# Side-chain swaps in a nanobody against a DUF4296 protein

The target was a DUF4296 domain-containing protein from Hymenobacter.

Target sequence: MPPQKLLSKPDFARLLIELHLMESRVDAARLSRDSSVALFEQVKDSLLRSHQTTDSAFQQTYRYYSIHGKDLQEVYDVVIDSLNLRGVRLQGKSPKPAAPRSAPEHLL

Starting nanobody, numbered sequentially along the chain: EVQLVESGGGLVQPGRSLTLSCAASGFTVSSASMGWYRQAPGKQRELVAAIDDGGTNYADSVKGRFTISRDNAKNSIYLQMNSLRPEDTALYYCAAQIGFPGPLYWGQGTQVTVSS

Predicted complex (target, then binder):
Amino acid sequence: MPPQKLLSKPDFARLLIELHLMESRVDAARLSRDSSVALFEQVKDSLLRSHQTTDSAFQQTYRYYSIHGKDLQEVYDVVIDSLNLRGVRLQGKSPKPAAPRSAPEHLL
Amino acid sequence: EVQLVESGGGLVQPGRSLTLSCAASGFTVSSASMGWYRQAPGKQRELVAAIDDGGTNYADSVKGRFTISRDNAKNSIYLQMNSLRPEDTALYYCAAQIGFPGPLYWGQGTQVTVSS
Repeated sequence: MPPQKLLSKPDFARLLIELHLMESRVDAARLSRDSSVALFEQVKDSLLRSHQTTDSAFQQTYRYYSIHGKDLQEVYDVVIDSLNLRGVRLQGKSPKPAAPRSAPEHLL
Repeated sequence: EVQLVESGGGLVQPGRSLTLSCAASGFTVSSASMGWYRQAPGKQRELVAAIDDGGTNYADSVKGRFTISRDNAKNSIYLQMNSLRPEDTALYYCAAQIGFPGPLYWGQGTQVTVSS
């Protein structure tokens, strides 16, 4: 059984949906690169707290599902469906934002 | 209990029209993000059209031909499909996201077949 710090696939999917939505909103604000990075890190920290998790648990969860690539694909299938419903396109064939077939490393 | 029941699918000739309906129960459609997805044999499920309080959203392949609408009194959404093409052949699913972020709820689907 995985440690209590790992997020379940549904919980991980929910967190990823919010992270990608916020990344899209930060990108739409057309800030400088440094300002965008700083703002996104603040948003990420806030989202992790609101989901009652930590950056360590998030990174361990990402790594765990990445090792079993089918698991990460299942999570991202849910993420993509939800984001598309909300008008946020990861463009299933085009890699924007960052690596639509797998979670981007920079979200870690 | 959340349920989504699609209807209105069938076999039609290219160039014809069809209206799909999705009746929702267990929640109000006005409080959810709602959409139509489709899955053709051997392909991944794709968004066709979506509707919420912020407006509507369409796949590029259906823009100008398909229209999503919502009837809050009947707790239903619809997909008007005009100028149907063989590539529109698919199993069409109604989907709802009631809370955000939250799970998507799916209907069982209604088959649309466009063939001469």

The structures and binding effects described here, however plausible, were computed and never measured.

## Round 1: p.Asn57Tyr and p.Phe100Leu

The starting nanobody, the first reference, received p.Asn57Tyr in CDR2 and p.Phe100Leu in CDR3. Asn57 had hydrogen-bonded to the backbone of target Asn84, and Phe100 had rested against target Ile17, Leu21 and Arg86.

With both swaps in place, the binder was predicted to underperform the reference by a wide margin, and they were dropped. No reliable pose emerged to show which did the damage.

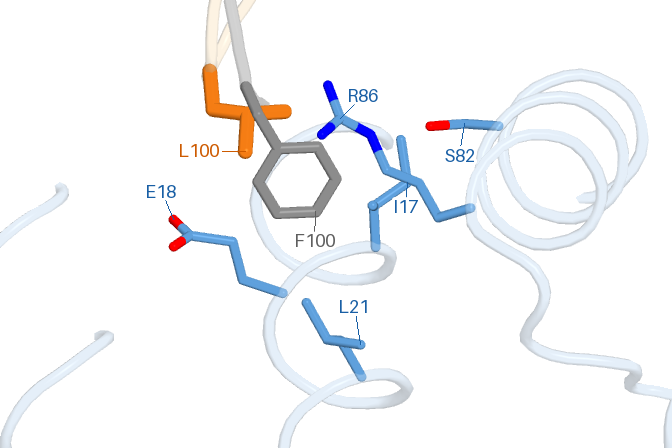
Binder p.Phe100Leu laid onto the earlier pose, with the old side chain gray, the new one orange, and target Ile17, Leu21 and Arg86 blue. Here and below, any dashes link polar atoms that lie close in one sampled model; a bond that most other predictions lack is treated as absent in the text.

## Round 2: p.Phe100Ile and p.Pro101Phe

The swaps p.Phe100Ile and p.Pro101Phe changed neighbors in CDR3. Phe100 had covered target Ile17, Leu21 and Arg86, while Pro101 had met target Arg14 and Glu18.

Relative to the reference, predicted binding deteriorated, so neither was kept. The pose was uncertain. Losing either the flat aromatic ring or proline's backbone constraint could have been responsible.

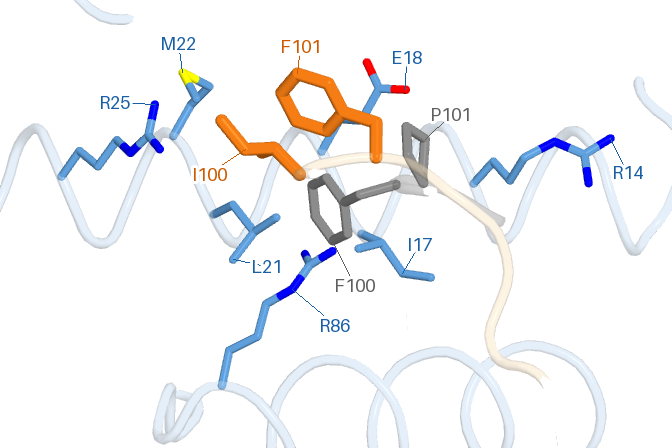
Binder p.Phe100Ile and p.Pro101Phe with target Arg14, Ile17, Glu18 and Leu21.

## Round 3: p.Gln97Glu

In CDR3, p.Gln97Glu replaced an amide that had hydrogen-bonded to target Ser82 and Arg86.

This swap was expected to raise affinity for the target, and the variant became the reference. Glu97 kept the bond to Ser82 and formed a salt bridge with Arg86, although binder Ser33 lost its hydrogen bond to that arginine. Adding a complementary charge with almost no change in shape probably outweighed that loss.

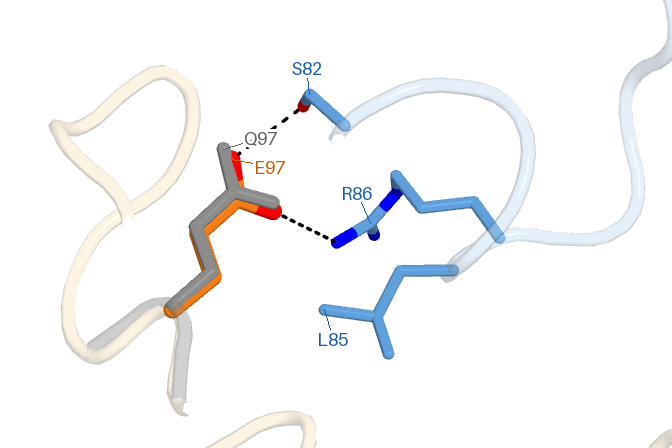
Binder p.Gln97Glu beside target Ser82, Leu85 and Arg86.

## Round 4: p.Glu97Ser

Next, p.Glu97Ser put a short, neutral side chain in place of the glutamate that had engaged target Ser82 and Arg86.

The change did not appreciably alter computed affinity, and Glu97 stayed. Ser97 hydrogen-bonded to Arg86 in a shifted pose. Binder Phe100 left target Ile17 and Leu21, but new hydrogen bonds joined binder Tyr37 to the target's Leu85 backbone and the binder's Gly102 backbone to target Ser82. The rearrangement may have compensated for the missing salt bridge.

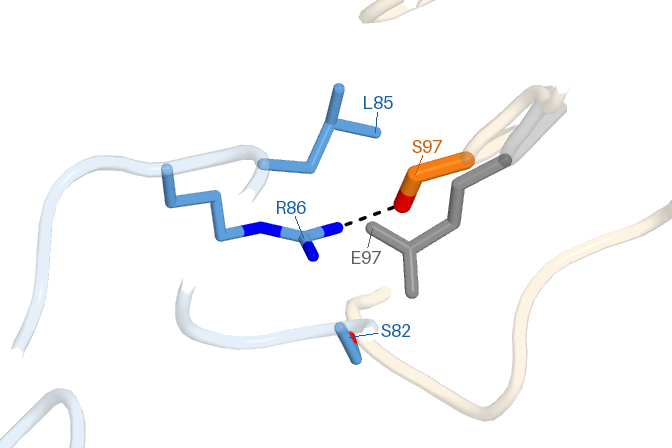
Binder p.Glu97Ser with target Ser82, Leu85 and Arg86.

## Round 5: p.Glu97Gln and p.Gly102Ser

This round paired p.Glu97Gln with p.Gly102Ser in CDR3. Glu97 had bonded to target Ser82 and Arg86, whereas Gly102 had lacked a consistent partner.

The binding prediction was a loss, and the reference stood. Gln97 hydrogen-bonded to Ser82 and touched target Leu85, Ser102 only grazed target Val78, and binder Tyr37 came away from target Asp81 and Leu85. Undoing the swap from round 3 probably contributed, though serine's effect was not isolated.

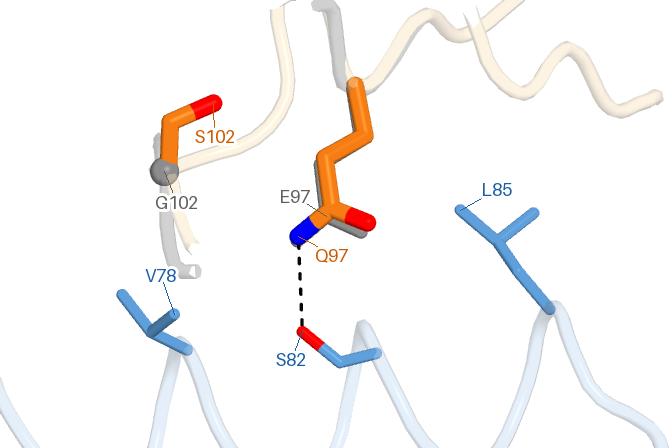
Binder p.Glu97Gln and p.Gly102Ser near target Val78, Ser82 and Leu85, with the old binder laid onto the new pose.

## Round 6: p.Pro101Phe

Made alone, p.Pro101Phe replaced the CDR3 proline that nestled against target Arg14, Ile17 and Glu18 in the reference.

By prediction, the variant probably bound far less strongly, and it was discarded. Without a trustworthy pose, contacts could not explain the result. Proline's compact ring restricts the backbone, so a bulky replacement may have disturbed both the fit and the loop's shape.

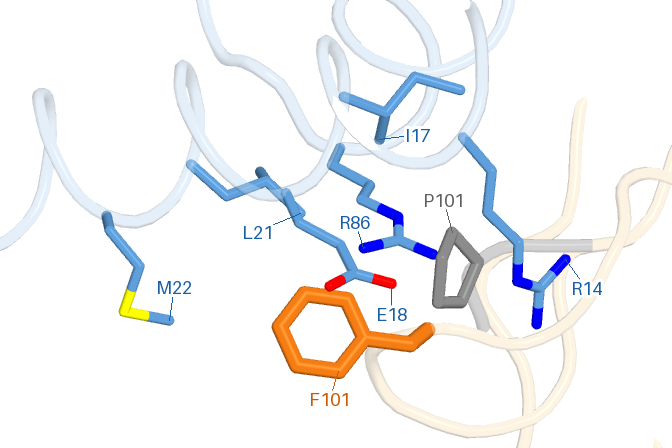
Binder p.Pro101Phe with target Arg14, Ile17, Glu18 and Leu21.

## Round 7: p.Pro101Asp

The swap p.Pro101Asp placed a small acid where proline had touched target Arg14, Ile17 and Glu18.

With aspartate in place, the modelled binder fell far short of the reference and was set aside. Asp101 lay against the similarly charged Glu18, the pose shifted, and binder Phe100 lost target Ile17 and Leu21. Charge repulsion likely added to the cost of removing proline.

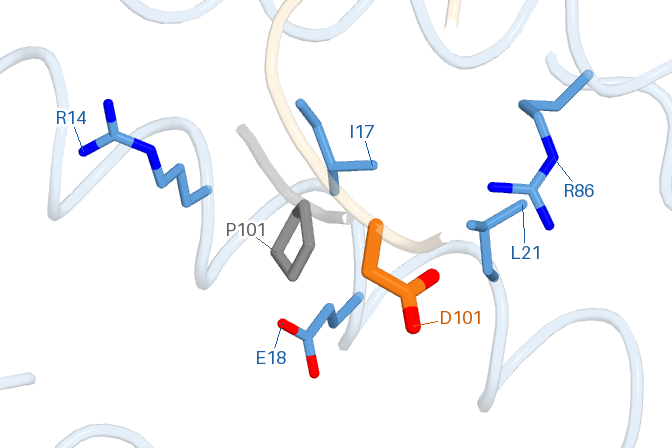
Binder p.Pro101Asp near target Arg14, Ile17 and Glu18.

## Round 8: p.Ala59Tyr and p.Pro101Asp

Here p.Ala59Tyr in CDR2 accompanied p.Pro101Asp. Ala59 had only brushed target Arg89, while Pro101 had sat against target Arg14, Ile17 and Glu18.

Computed binding deteriorated sharply against the reference, and neither swap was retained. Tyr59 found no lasting contact. Asp101 touched Arg14 but remained near Glu18, and the pose moved again. The tyrosine apparently offered nothing to offset a swap already unfavorable alone.

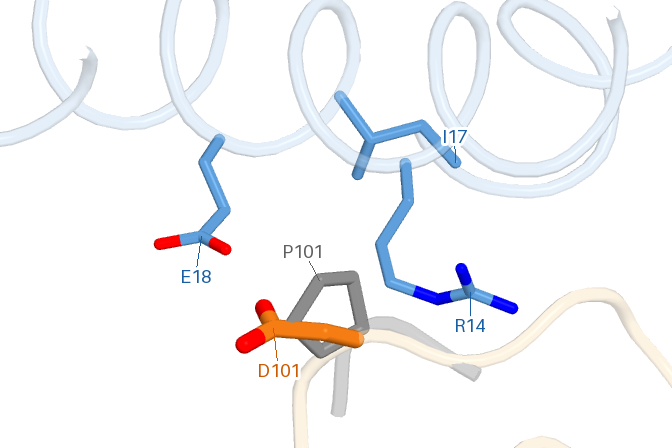
The binder's p.Pro101Asp swap with target Arg14, Ile17 and Glu18.

## Round 9: p.Tyr58Phe

In CDR2, p.Tyr58Phe removed the hydroxyl from a residue in glancing contact with target Arg89.

The swap was expected to leave affinity essentially intact, and the reference kept Tyr58. Phe58 skimmed Arg89 in the same way, suggesting that the hydroxyl contributed little at this edge of the interface.

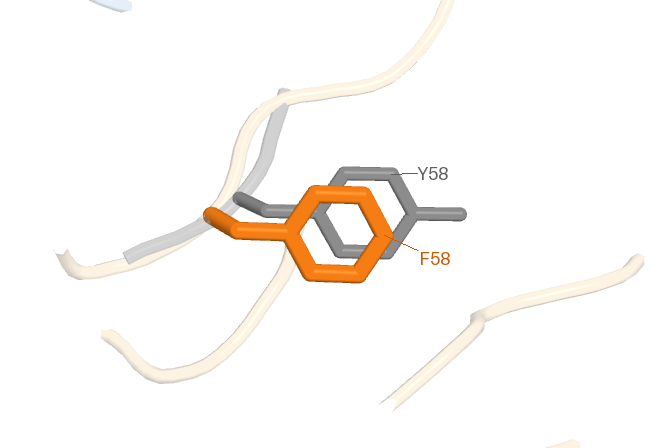
Binder p.Tyr58Phe, with no target residue near enough to be drawn.

## Round 10: p.Asn57His and p.Gly102Asp

The swaps p.Asn57His and p.Gly102Asp altered CDR2 and CDR3 together. In the reference, Asn57 had only lightly touched target Asn84 and Gly87, and Gly102 had made no stable contact.

The combined change increased predicted affinity, and this variant became the reference. His57 hydrogen-bonded to the backbone of Asn84 and lay against target Arg86 and Gly87. Asp102 formed a salt bridge with target Arg14, and binder Pro103 settled against target Arg14 and Val78. Meanwhile, target Leu85 traded binder Tyr37 and Ala50 for Leu104, and binder Glu97 lost its bond to target Ser82. The broader histidine ring, the new charge pair, or both could have supplied the gain.

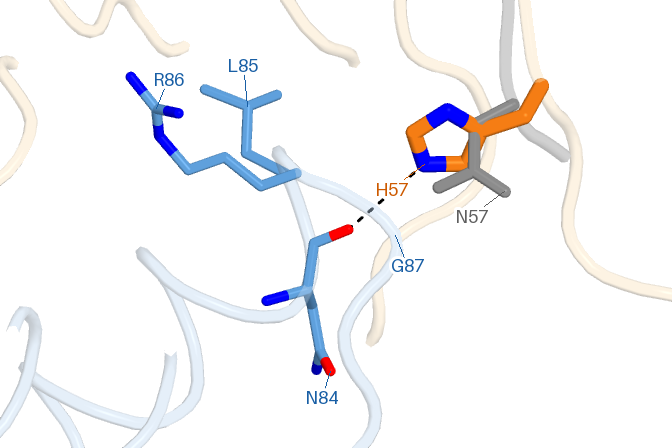
Binder p.Asn57His beside target Asn84, Leu85, Arg86 and Gly87.

## Round 11: p.Phe100Asp

With p.Phe100Asp, an acid replaced the CDR3 ring that had spanned target Ile17, Glu18, Leu21 and Arg86.

The computed call was a large loss of binding, so Phe100 remained. Asp100 formed a salt bridge with Arg86, but the pose shifted and binder His57 lost its hold on target Asn84, Arg86 and Gly87. An extra charge pair seemed a poor substitute for covering the nonpolar Ile17 and Leu21.

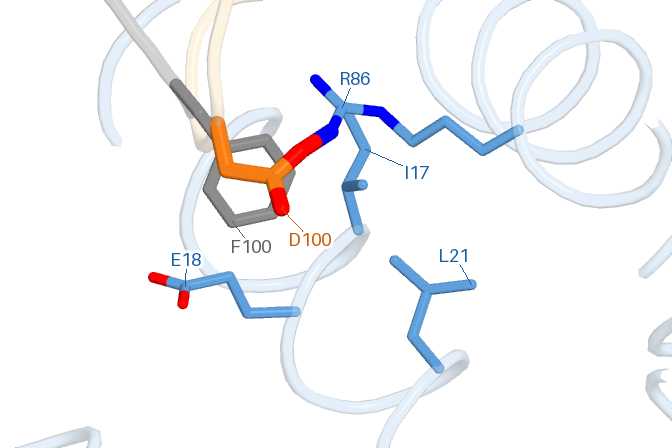
Binder p.Phe100Asp with target Ile17, Glu18, Leu21 and Arg86.

## Round 12: p.Glu97Asp and p.Phe100Tyr

In CDR3, p.Glu97Asp shortened the acid paired with target Arg86, and p.Phe100Tyr added a hydroxyl to the ring lying on target Ile17, Glu18, Leu21 and Arg86.

The variant was predicted to bind much less strongly and was not kept. Asp97 preserved the salt bridge, but Tyr100 had no steady partner, and binder Pro101 lost target Arg14 and Ile17. The hydroxyl may have been unwelcome on a nonpolar patch, or the shorter acid may have pulled the loop out of position.

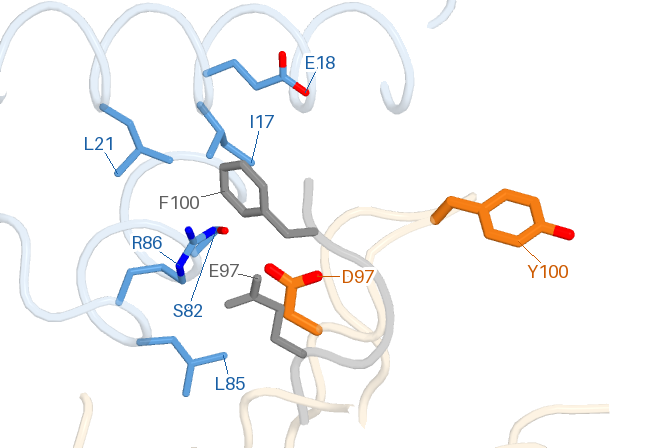
Binder p.Glu97Asp and p.Phe100Tyr with target Ile17, Leu21, Ser82 and Arg86.

## Round 13: p.His57Asn and p.Pro101Phe

This round combined p.His57Asn and p.Pro101Phe. His57 had engaged target Asn84, Arg86 and Gly87, and Pro101 had fitted against target Arg14, Ile17 and Glu18.

Carrying both, the binder greatly underperformed the reference in the predictions and was dropped. It could not be placed reliably on the target. Phe101 had been costly alone in round 6 and was the likelier cause, but the share due to Asn57 remained unknown.

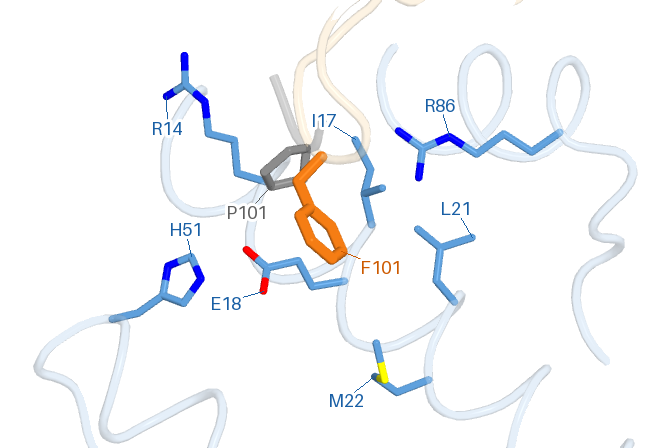
Binder p.Pro101Phe among target Arg14, Ile17, Glu18 and Leu21.

## Round 14: p.Pro101Tyr

The swap p.Pro101Tyr introduced a phenol ring where proline had met target Arg14, Ile17 and Glu18.

Relative to the reference, modelled binding deteriorated steeply, and proline stayed. Tyr101 reached target Glu18 and Leu21, while binder Phe100 lost Ile17 and binder His57 lost target Arg86 and Gly87. As with the other replacements here, the new residue probably could not reproduce proline's close fit and constrained backbone.

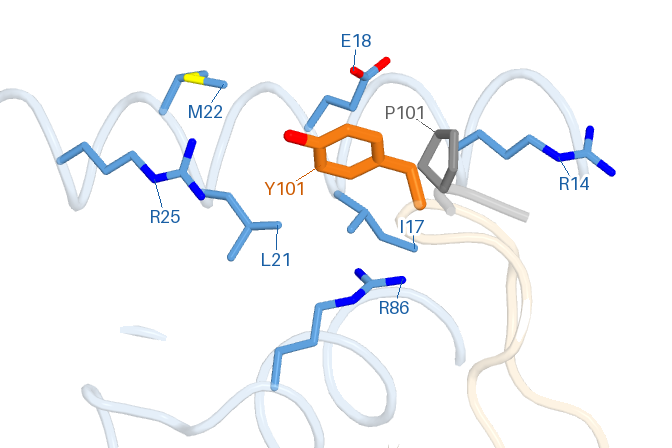
Binder p.Pro101Tyr with target Arg14, Ile17, Glu18 and Leu21.

## Round 15: p.Pro103Tyr

Farther along CDR3, p.Pro103Tyr replaced the proline resting on target Arg14 and Val78.

This swap was expected to lower affinity greatly and was not adopted. Tyr103 kept Val78 but touched target Pro10 instead of Arg14. Binder Glu97 regained its bond to target Ser82, yet binder Leu104 lost target Ser82 and Leu85. Removing proline may have reshaped this stretch and displaced the neighboring leucine.

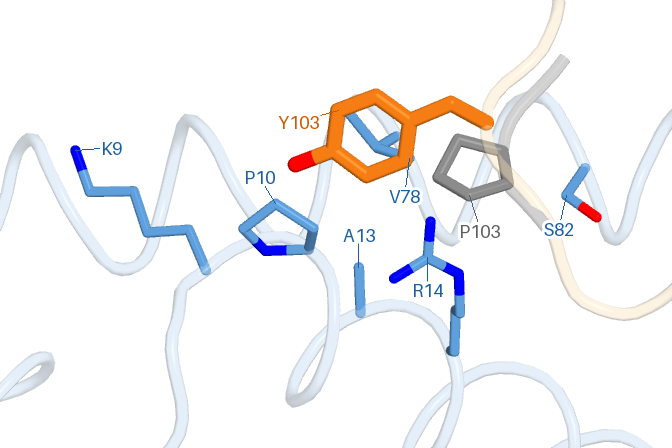
Binder p.Pro103Tyr near target Pro10, Arg14, Val78 and Ser82.

## Round 16: p.Pro103Val

With p.Pro103Val, a nonpolar residue of similar size took over from the same proline on target Arg14 and Val78.

The change decreased computed affinity by a large margin, leaving Pro103 in place. Like tyrosine, Val103 contacted target Pro10 and Val78, and binder Leu104 lost target Leu85. New hydrogen bonds from binder His57 and Glu97 did not rescue it. Since small and large replacements both fared poorly, proline's geometry probably mattered more than its size.

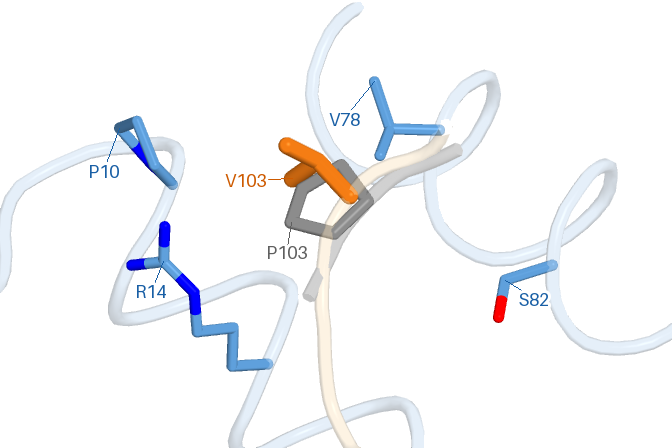
Binder p.Pro103Val with target Pro10, Arg14, Val78 and Ser82.

## Round 17: p.Glu97Lys and p.Asp102Glu

The swaps p.Glu97Lys and p.Asp102Glu changed the CDR3 acids that had formed salt bridges with target Arg86 and Arg14, respectively.

The predicted call was a heavy loss of binding, and both were rejected. No dependable pose was available. Lysine would plausibly have repelled Arg86, although the longer acid at binder position 102 could also have hurt.

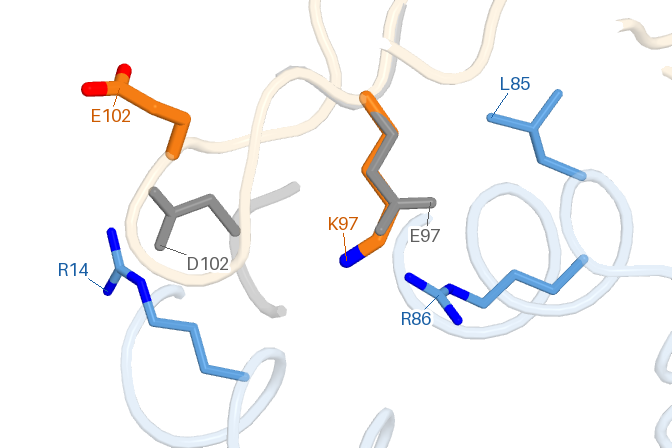
Binder p.Glu97Lys and p.Asp102Glu laid onto the earlier pose, with target Arg14, Leu85 and Arg86.

## Round 18: p.Gly99Ser and p.Pro101Phe

Within CDR3, p.Gly99Ser joined p.Pro101Phe. Gly99 had made no persistent contact, whereas Pro101 had leaned on target Arg14, Ile17 and Glu18.

As modelled, the variant probably bound far more weakly, and the reference was retained. Ser99 found no regular partner either. Phe101 lay on target Glu18 and Leu21, while binder Phe100 lost Ile17 and Glu18 and binder Pro103 lost Arg14. The resemblance to round 14 suggested that the aromatic ring displaced its neighbors, though a cost from serine could not be excluded.

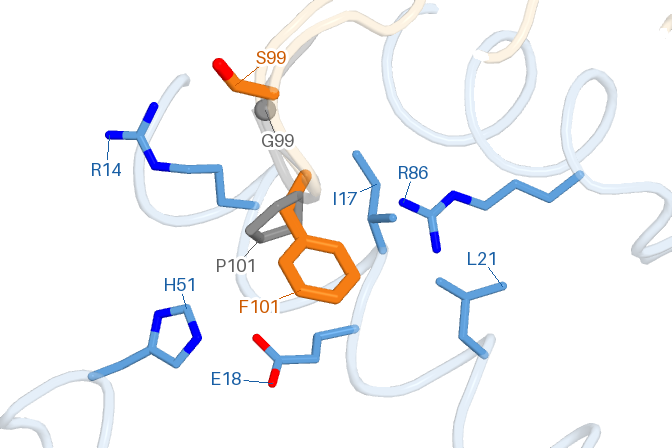
Binder p.Gly99Ser and p.Pro101Phe with target Arg14, Ile17, Glu18 and Leu21.

## Round 19: p.Ser33Val

In CDR1, p.Ser33Val replaced a small polar residue that had touched target Leu85.

With valine in place, the binder roughly matched the reference in predicted binding, so Ser33 stayed. Val33 also rested on Leu85, and binder Tyr37 regained contact with that leucine. Either small side chain appeared adequate here.

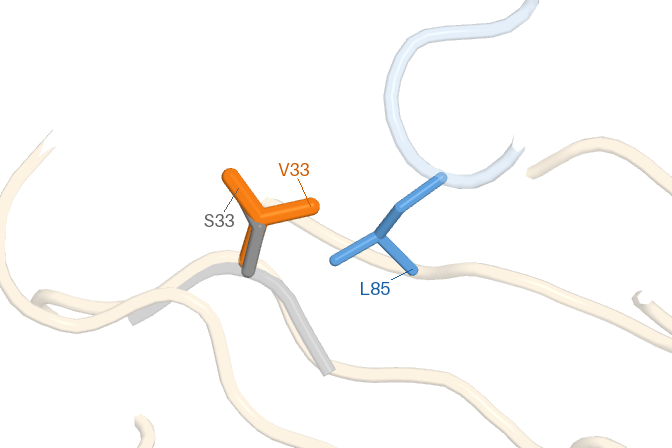
Binder p.Ser33Val beside target Leu85.

## The resulting design and what the target wanted

The best design overall was the reference from round 10, carrying p.Asn57His, p.Gln97Glu and p.Gly102Asp. Its predicted binding was far better than that of the starting nanobody, and its interface was modelled with confidence.

Final sequence: EVQLVESGGGLVQPGRSLTLSCAASGFTVSSASMGWYRQAPGKQRELVAAIDDGGTHYADSVKGRFTISRDNAKNSIYLQMNSLRPEDTALYYCAAEIGFPDPLYWGQGTQVTVSS

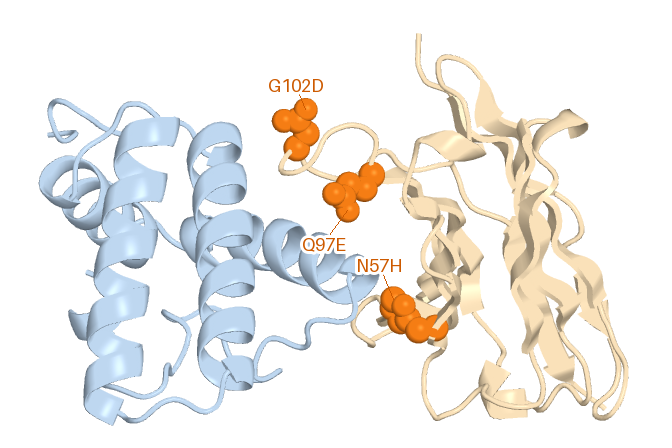
The whole final complex, with the target pale blue, the binder pale orange, and side chains that differ from the start as orange spheres.

The predictions favored a CDR3 that combined nonpolar packing with a constrained backbone. Binder Phe100 covered target Ile17 and Leu21, Pro101 fitted against the helix bearing target Arg14, Ile17 and Glu18, and Pro103 spanned target Arg14 and Val78. Around them, binder Glu97 and Asp102 paired with target Arg86 and Arg14, respectively, although serine served about as well at position 97 when tried. In CDR2, His57 reached the backbone of target Asn84, but its benefit was seen only together with Asp102.

The binder's framework also took part: Tyr37, Arg45 and Trp106 gathered around target Asp81, and Leu47 met target Asn84 and Leu85. These residues and CDR3 Leu104 were never swapped, so their importance rested on modelled contacts alone. Binder positions 33 and 58 tolerated modest changes.

The predictions disfavored replacing either proline, including with an acid near target Glu18, and every variant lacking Phe100 fared worse. A positive charge facing target Arg86 also looked unfavorable, though it was tried only in a paired swap. Overall, they favored adding polar contacts around the phenylalanine and prolines while leaving that packing undisturbed.